Target, a putative Se/S carrier protein-like domain-containing protein from Bacillota: MAIKRELKAVITFSTTTFSLEAERLCKNAMLPGRLIPTPAIISAGCGMAWCTSPENTEDIIKMLQKENIPFQGITELMI

Starting binder, a nanobody numbered sequentially along its chain: QVQLQESGGGLVQPGGSLRLSCAASGDISRLTIKGWYRQSPGKQRELVATIFNKGGDDHVYSVKGRFTISRENAKNAWYLQMNSLKPEDTGVYYCHAVERGRPGSWGQGTQVTVSS

A model of the two together, with the target as the first chain:
Amino acid sequence: MAIKRELKAVITFSTTTFSLEAERLCKNAMLPGRLIPTPAIISAGCGMAWCTSPENTEDIIKMLQKENIPFQGITELMI
Amino acid sequence: QVQLQESGGGLVQPGGSLRLSCAASGDISRLTIKGWYRQSPGKQRELVATIFNKGGDDHVYSVKGRFTISRENAKNAWYLQMNSLKPEDTGVYYCHAVERGRPGSWGQGTQVTVSS
Repeated sequence: MAIKRELKAVITFSTTTFSLEAERLCKNAMLPGRLIPTPAIISAGCGMAWCTSPENTEDIIKMLQKENIPFQGITELMI
Repeated sequence: QVQLQESGGGLVQPGGSLRLSCAASGDISRLTIKGWYRQSPGKQRELVATIFNKGGDDHVYSVKGRFTISRENAKNAWYLQMNSLKPEDTGVYYCHAVERGRPGSWGQGTQVTVSS
């Protein structure tokens, strides 16, 4: 049985430092997600991105803005 | 993949207003996220405002209260109304779109300069 991919929001960062800060802030705020290697179809950003369910994207982006953690972009992909 | 084009940038005095437009090559009702970012000299690109579409409902977020994002599905466009502009708002403004299952799309940018 093939594992079915799910729609995920992928938030990319210009540096690994920002991706690690995003992980720390999300864990502290109990916002779900995980770091993943940046998918190749996203031709930008550093090698690590934050992967989460799309319904969490708004809350995560608001938190990143409040904490002054720049992010590069958002993509919704089947992962 | 949708193609995006910004317009409405220019030179404006402090305290002035500008309205930026983002024209999309296709139906924007399919986009789950529509946004505006900016990049000032020497800084990284940053979010300015965004519309999240959740189940047909728009959730609007703007980093600064002086800036308002809106959309017109019939024209395949969304806008950034910028009021009470300050020199710190100078930069290149980019529109951004997220389409399910595809990499995000960016426009080429429009220059906004706030200077006396």

The site spans a target helix bearing E58, I61 and Q65, a strand running from Q72 to L77, and nearby residues such as L7, I41 and F71. All structures here are computed models, so read every effect on binding as a prediction. Each round mutates the parent, the best binder so far, and is compared with it.

Q: Binder V98, in CDR3, rests against target I74, T75 and E76. Does V98->L sacrifice binding strength?

A: Yes, predicted strength falls, and no reliable pose emerges. Leucine is also hydrophobic, but its longer reach may fit poorly against the strand. The parent stays.

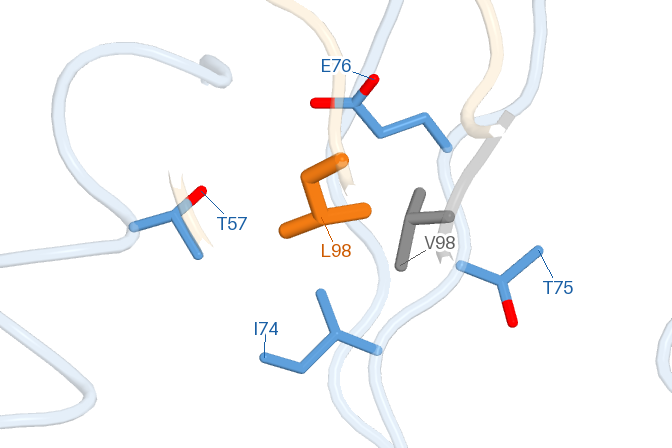
V98->L near target I74, T75 and E76, with the old side chain gray, the new one orange and the target blue. Here and below, any dashes link polar atoms that lie close in one sampled model; the text follows the consensus of the predictions, so the two can differ.

Q: Binder F52, in CDR2, lies against target T57, E58 and I61. What is expected from F52->Y together with V98->L?

A: Binding is likely much impaired, and the placement is uncertain. The drop exceeds that of V98->L alone, suggesting that tyrosine adds a cost. Neither is kept.

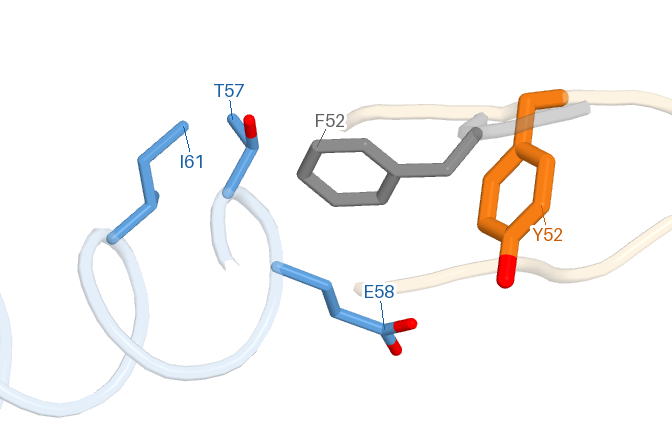
F52->Y, overlaid on the parent's pose, near target T57, E58 and I61.

Q: Binder P103, in CDR3, touches target I41. What happens to binding with P103->H?

A: Predicted binding decreases sharply, with no dependable pose. A larger, polar ring may be a poor partner for isoleucine. Proline stays.

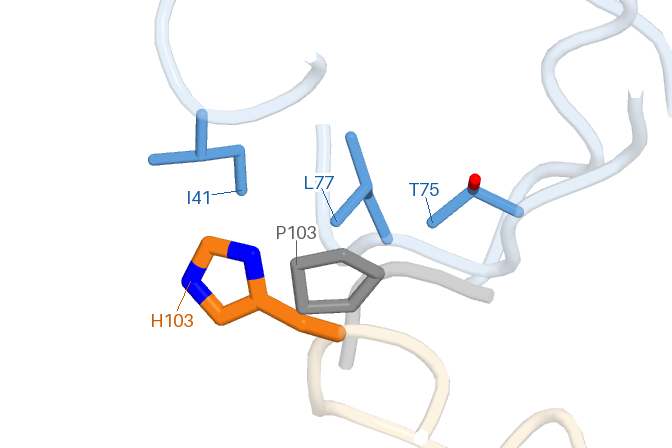
P103->H near target I41, T75 and L77.

Q: Binder G101, in CDR3, forms a backbone-to-backbone hydrogen bond with target E76. Does G101->S cost binding strength?

A: Yes, a great deal in the model, which cannot place the binder reliably. The loop may need a backbone shape that glycine adopts most easily. Serine is dropped.

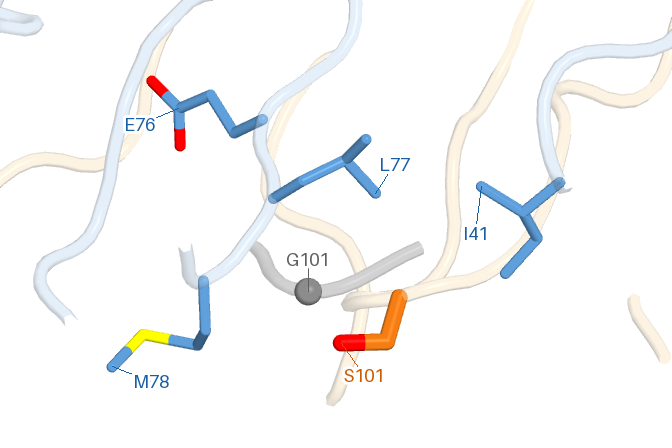
G101->S near target I41, E76, L77 and M78.

Q: Binder T32, in CDR1, leans on target E76 and hydrogen-bonds to it. How should T32->S compare with the parent?

A: Binding is likely improved. Serine keeps the hydrogen bond but gives up the packing, so the hydroxyl seems to be what counts beside this carboxylate. The contacts alone do not explain the gain. S32 joins the parent.

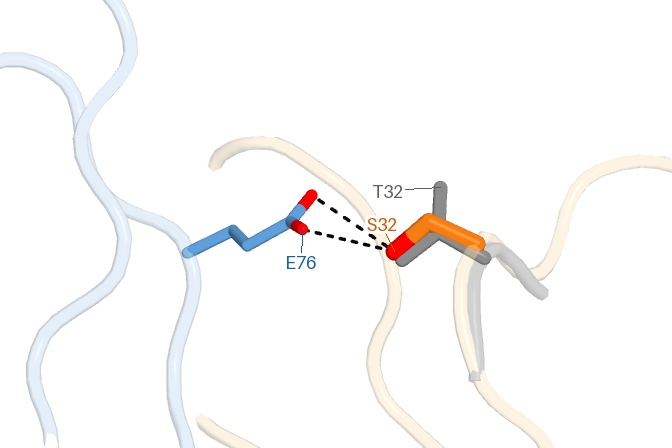
T32->S beside target E76.

Q: Binder G104, in CDR3, only grazes target I74 and T75. What does G104->P do to binding?

A: Predicted binding decreases. Proline settles against T75, but its rigid ring may restrict the backbone more than that contact is worth. Glycine stays.

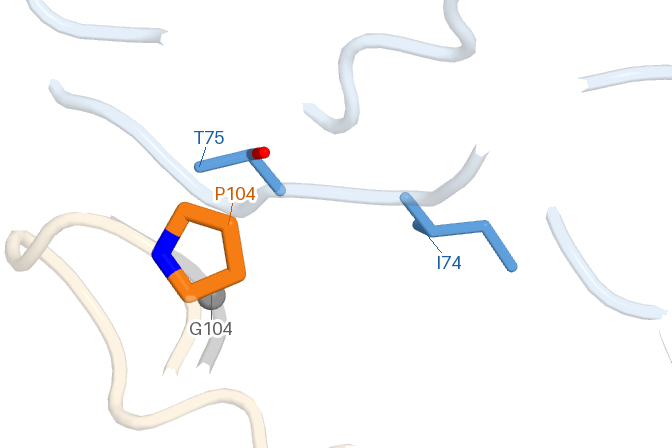
G104->P near target I74 and T75.

Q: In CDR3, binder R102 hydrogen-bonds backbone to backbone with target E76, while G104 brushes I74 and T75. Do R102->L and G104->R together sacrifice strength?

A: Yes, the predicted loss is large, and the pose is unresolved. Moving a positive charge and adding bulk may disturb the loop against the strand, but neither mutation can be singled out. Both are dropped.

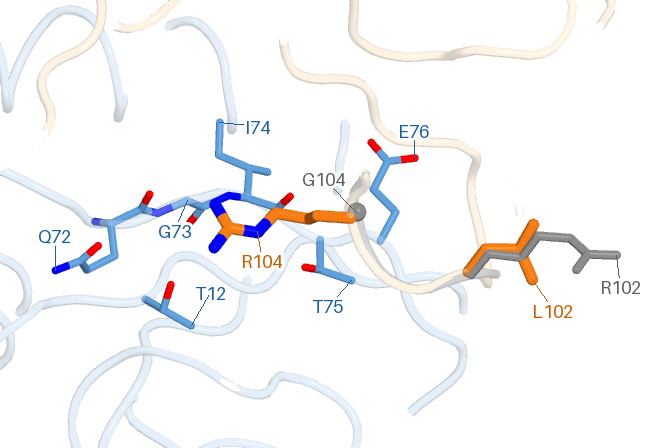
R102->L and G104->R, overlaid on the parent's pose, near target I74, T75 and E76.

Q: Binder P103 sits against target I41. What is the expected outcome of P103->M?

A: Binding is likely impaired. Methionine only skims I41, I42, S43 and T75. Binder I33 also loses contact with target I74, and binder R100 loses a salt bridge to E76. A long, flexible side chain may seat poorly here, even when hydrophobic. The parent stays.

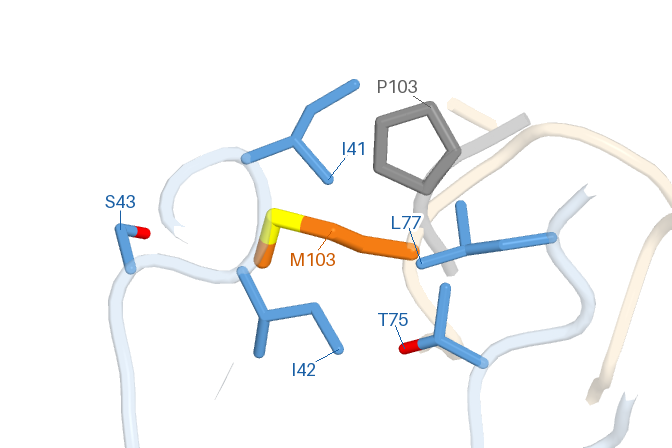
P103->M near target I41, I42, S43 and T75.

Q: Binder H59, in CDR2, packs against target E58 and hydrogen-bonds to it. What happens with H59->T?

A: Predicted binding decreases steeply. Threonine still touches E58, but the hydrogen bond disappears, as does the salt bridge from binder K54 to E58. The shorter side chain probably cannot support this polar network. Histidine stays.

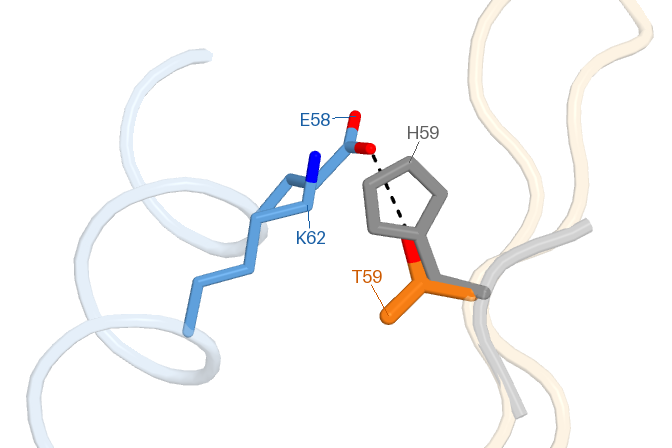
H59->T near target E58 and K62, with the parent overlaid on the new pose.

Q: Binder R100, in CDR3, contacts target L7 and forms a salt bridge with E76. Does R100->Q sacrifice strength?

A: No, predicted strength is roughly preserved. Glutamine keeps the L7 contact without the salt bridge, suggesting that this charge pair adds little. With no clear gain, arginine stays.

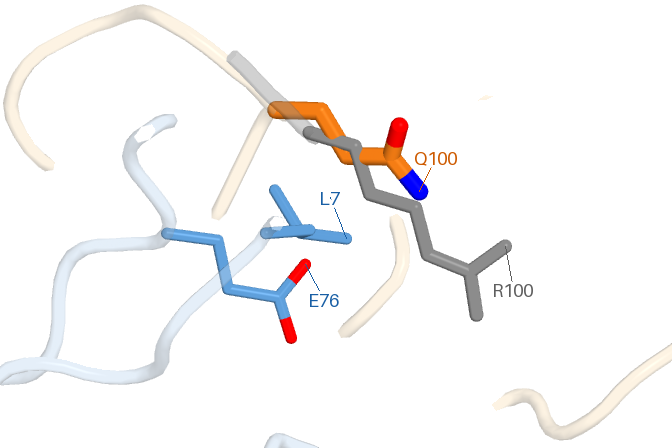
R100->Q near target L7 and E76.

Q: In the current parent, binder F52 lies against target T57 and E58. What is expected from F52->Y alone?

A: Binding is likely much impaired, with no trustworthy pose. Tyrosine adds only a hydroxyl, which may lack room or a hydrogen-bond partner against the helix. Phenylalanine stays.

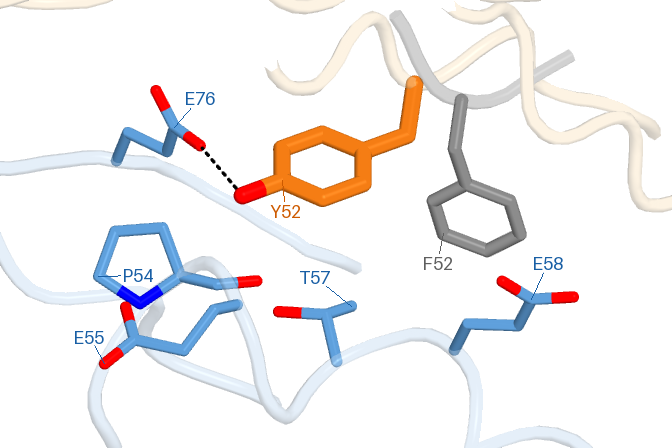
F52->Y near target E55, T57 and E58.

Q: Binder G101 pairs with the backbone of target E76. What happens to binding with G101->L?

A: Predicted binding decreases sharply, and the placement is unreliable. Small, polar serine and large, hydrophobic leucine both fare badly, suggesting that a side chain itself is the obstacle. Glycine stays.

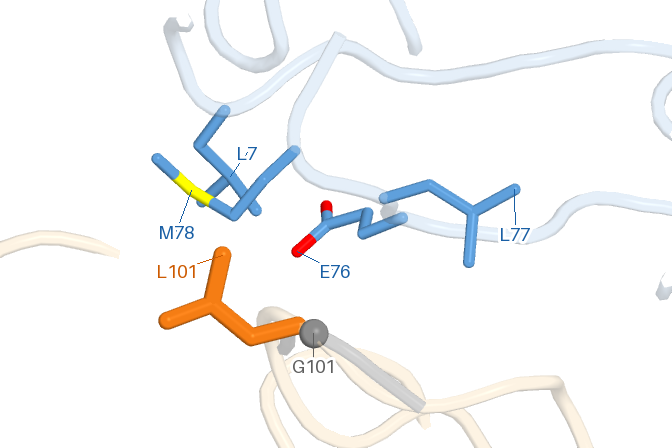
G101->L, overlaid on the parent's pose, near target L7, E76 and L77.

Q: Binder P103 contacts target I41. Does P103->V sacrifice strength?

A: No, predicted strength improves. Valine keeps the I41 contact, binder G104 gains a backbone hydrogen bond to target T75, and binder framework residue Q44 now meets target F18. The R100 salt bridge to E76 is lost. Valine is compact and favors an extended backbone, which may help the loop align with the strand. V103 is carried forward.

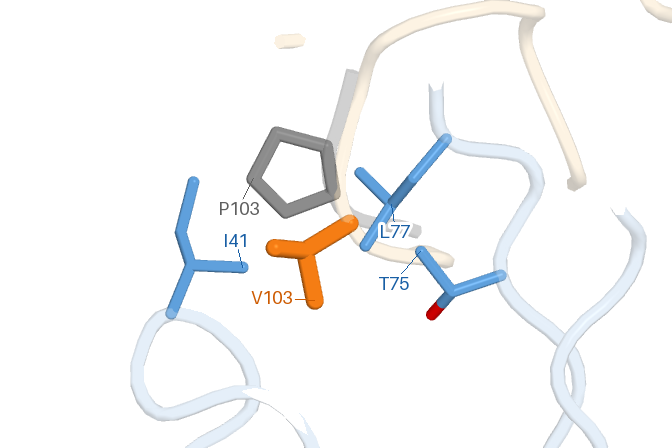
P103->V near target I41, T75 and L77.

Q: Binder V103 now rests on target I41. How should V103->Y compare with the parent?

A: Binding is likely much impaired, with no settled pose. Taken with histidine and methionine, tyrosine suggests that space beside I41 is limited. Valine stays.

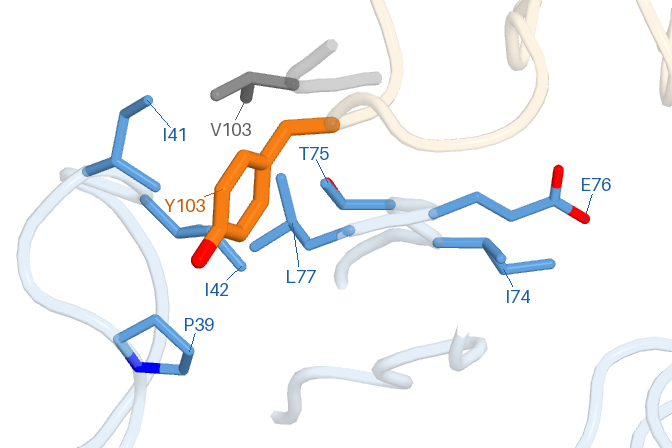
V103->Y, overlaid on the parent's pose, near target I41, T75 and L77.

Q: Binder G104 now has a backbone hydrogen bond to target T75. What happens with G104->P in this parent?

A: Predicted binding decreases. Proline trades the hydrogen bond for packing against T75, and binder Q44 loses target F18. Proline has no backbone NH to donate, but it also scores worse in the earlier parent without this bond, so rigidity may be the shared cause. Glycine stays.

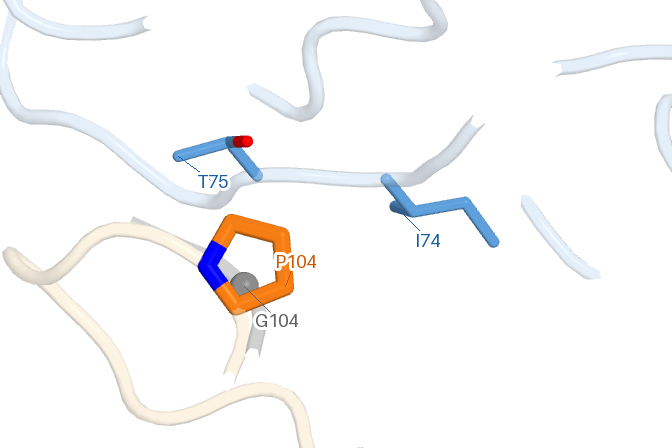
G104->P beside target I74 and T75.

Q: Binder K54, in CDR2, packs against target E58 and forms a salt bridge with it, while binder E99, in CDR3, has only slight contact with E76. Do K54->R and E99->L together sacrifice strength?

A: No, predicted strength improves. Arginine keeps the salt bridge without the packing, and leucine only grazes E76. Binder I33 loses target I74, and binder Q44 loses F18 and P70. Arginine may pair better with E58, or removing a negative charge near E76 may ease repulsion, but their shares cannot be separated. Both are kept.

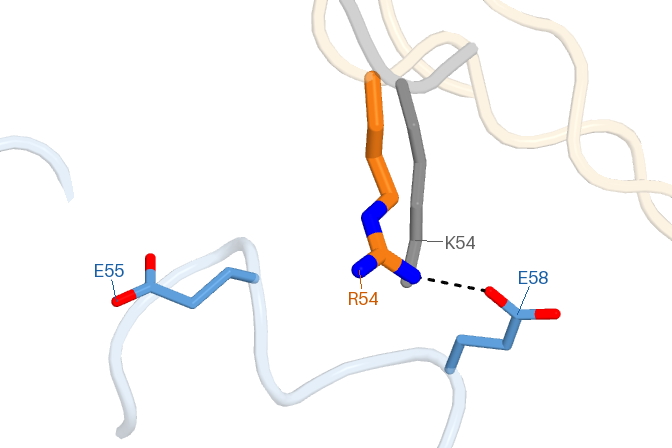
K54->R near target E55 and E58.

The best design carries T32->S, K54->R, E99->L and P103->V. It has a confidently modelled interface and is predicted to bind far better than the start.

Final binder: QVQLQESGGGLVQPGGSLRLSCAASGDISRLSIKGWYRQSPGKQRELVATIFNRGGDDHVYSVKGRFTISRENAKNAWYLQMNSLKPEDTGVYYCHAVLRGRVGSWGQGTQVTVSS

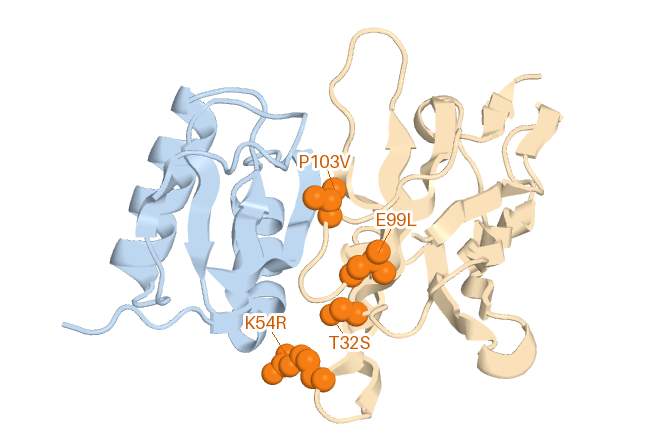
The final complex, target pale blue and binder pale orange, with side chains that differ from the start as orange spheres.

Along the target strand, the predictions favor a closely fitting CDR3. Binder G101 and R102 pair with the backbone of E76, compact V98 covers I74 and E76, and V103 meets I41. Glycine is favored at 101 and 104, and serine at 32 supplies a hydroxyl to E76. Position 100 contacts target L7 as either arginine or glutamine.

On the helix, the predictions favor phenylalanine at binder 52 against T57, E58 and I61, with a positive charge at 54 and histidine at 59 engaging E58. Binder framework residues Y37, L47, Y61 and V63 cover target F71, K62 and Q65, and Q44 hydrogen-bonds to S14, though none of these is tested by mutation.

The models argue against leucine at 98, long or aromatic side chains at 103, replacing glycine at 101, proline at 104, an added hydroxyl at 52, and shortening 59 to threonine.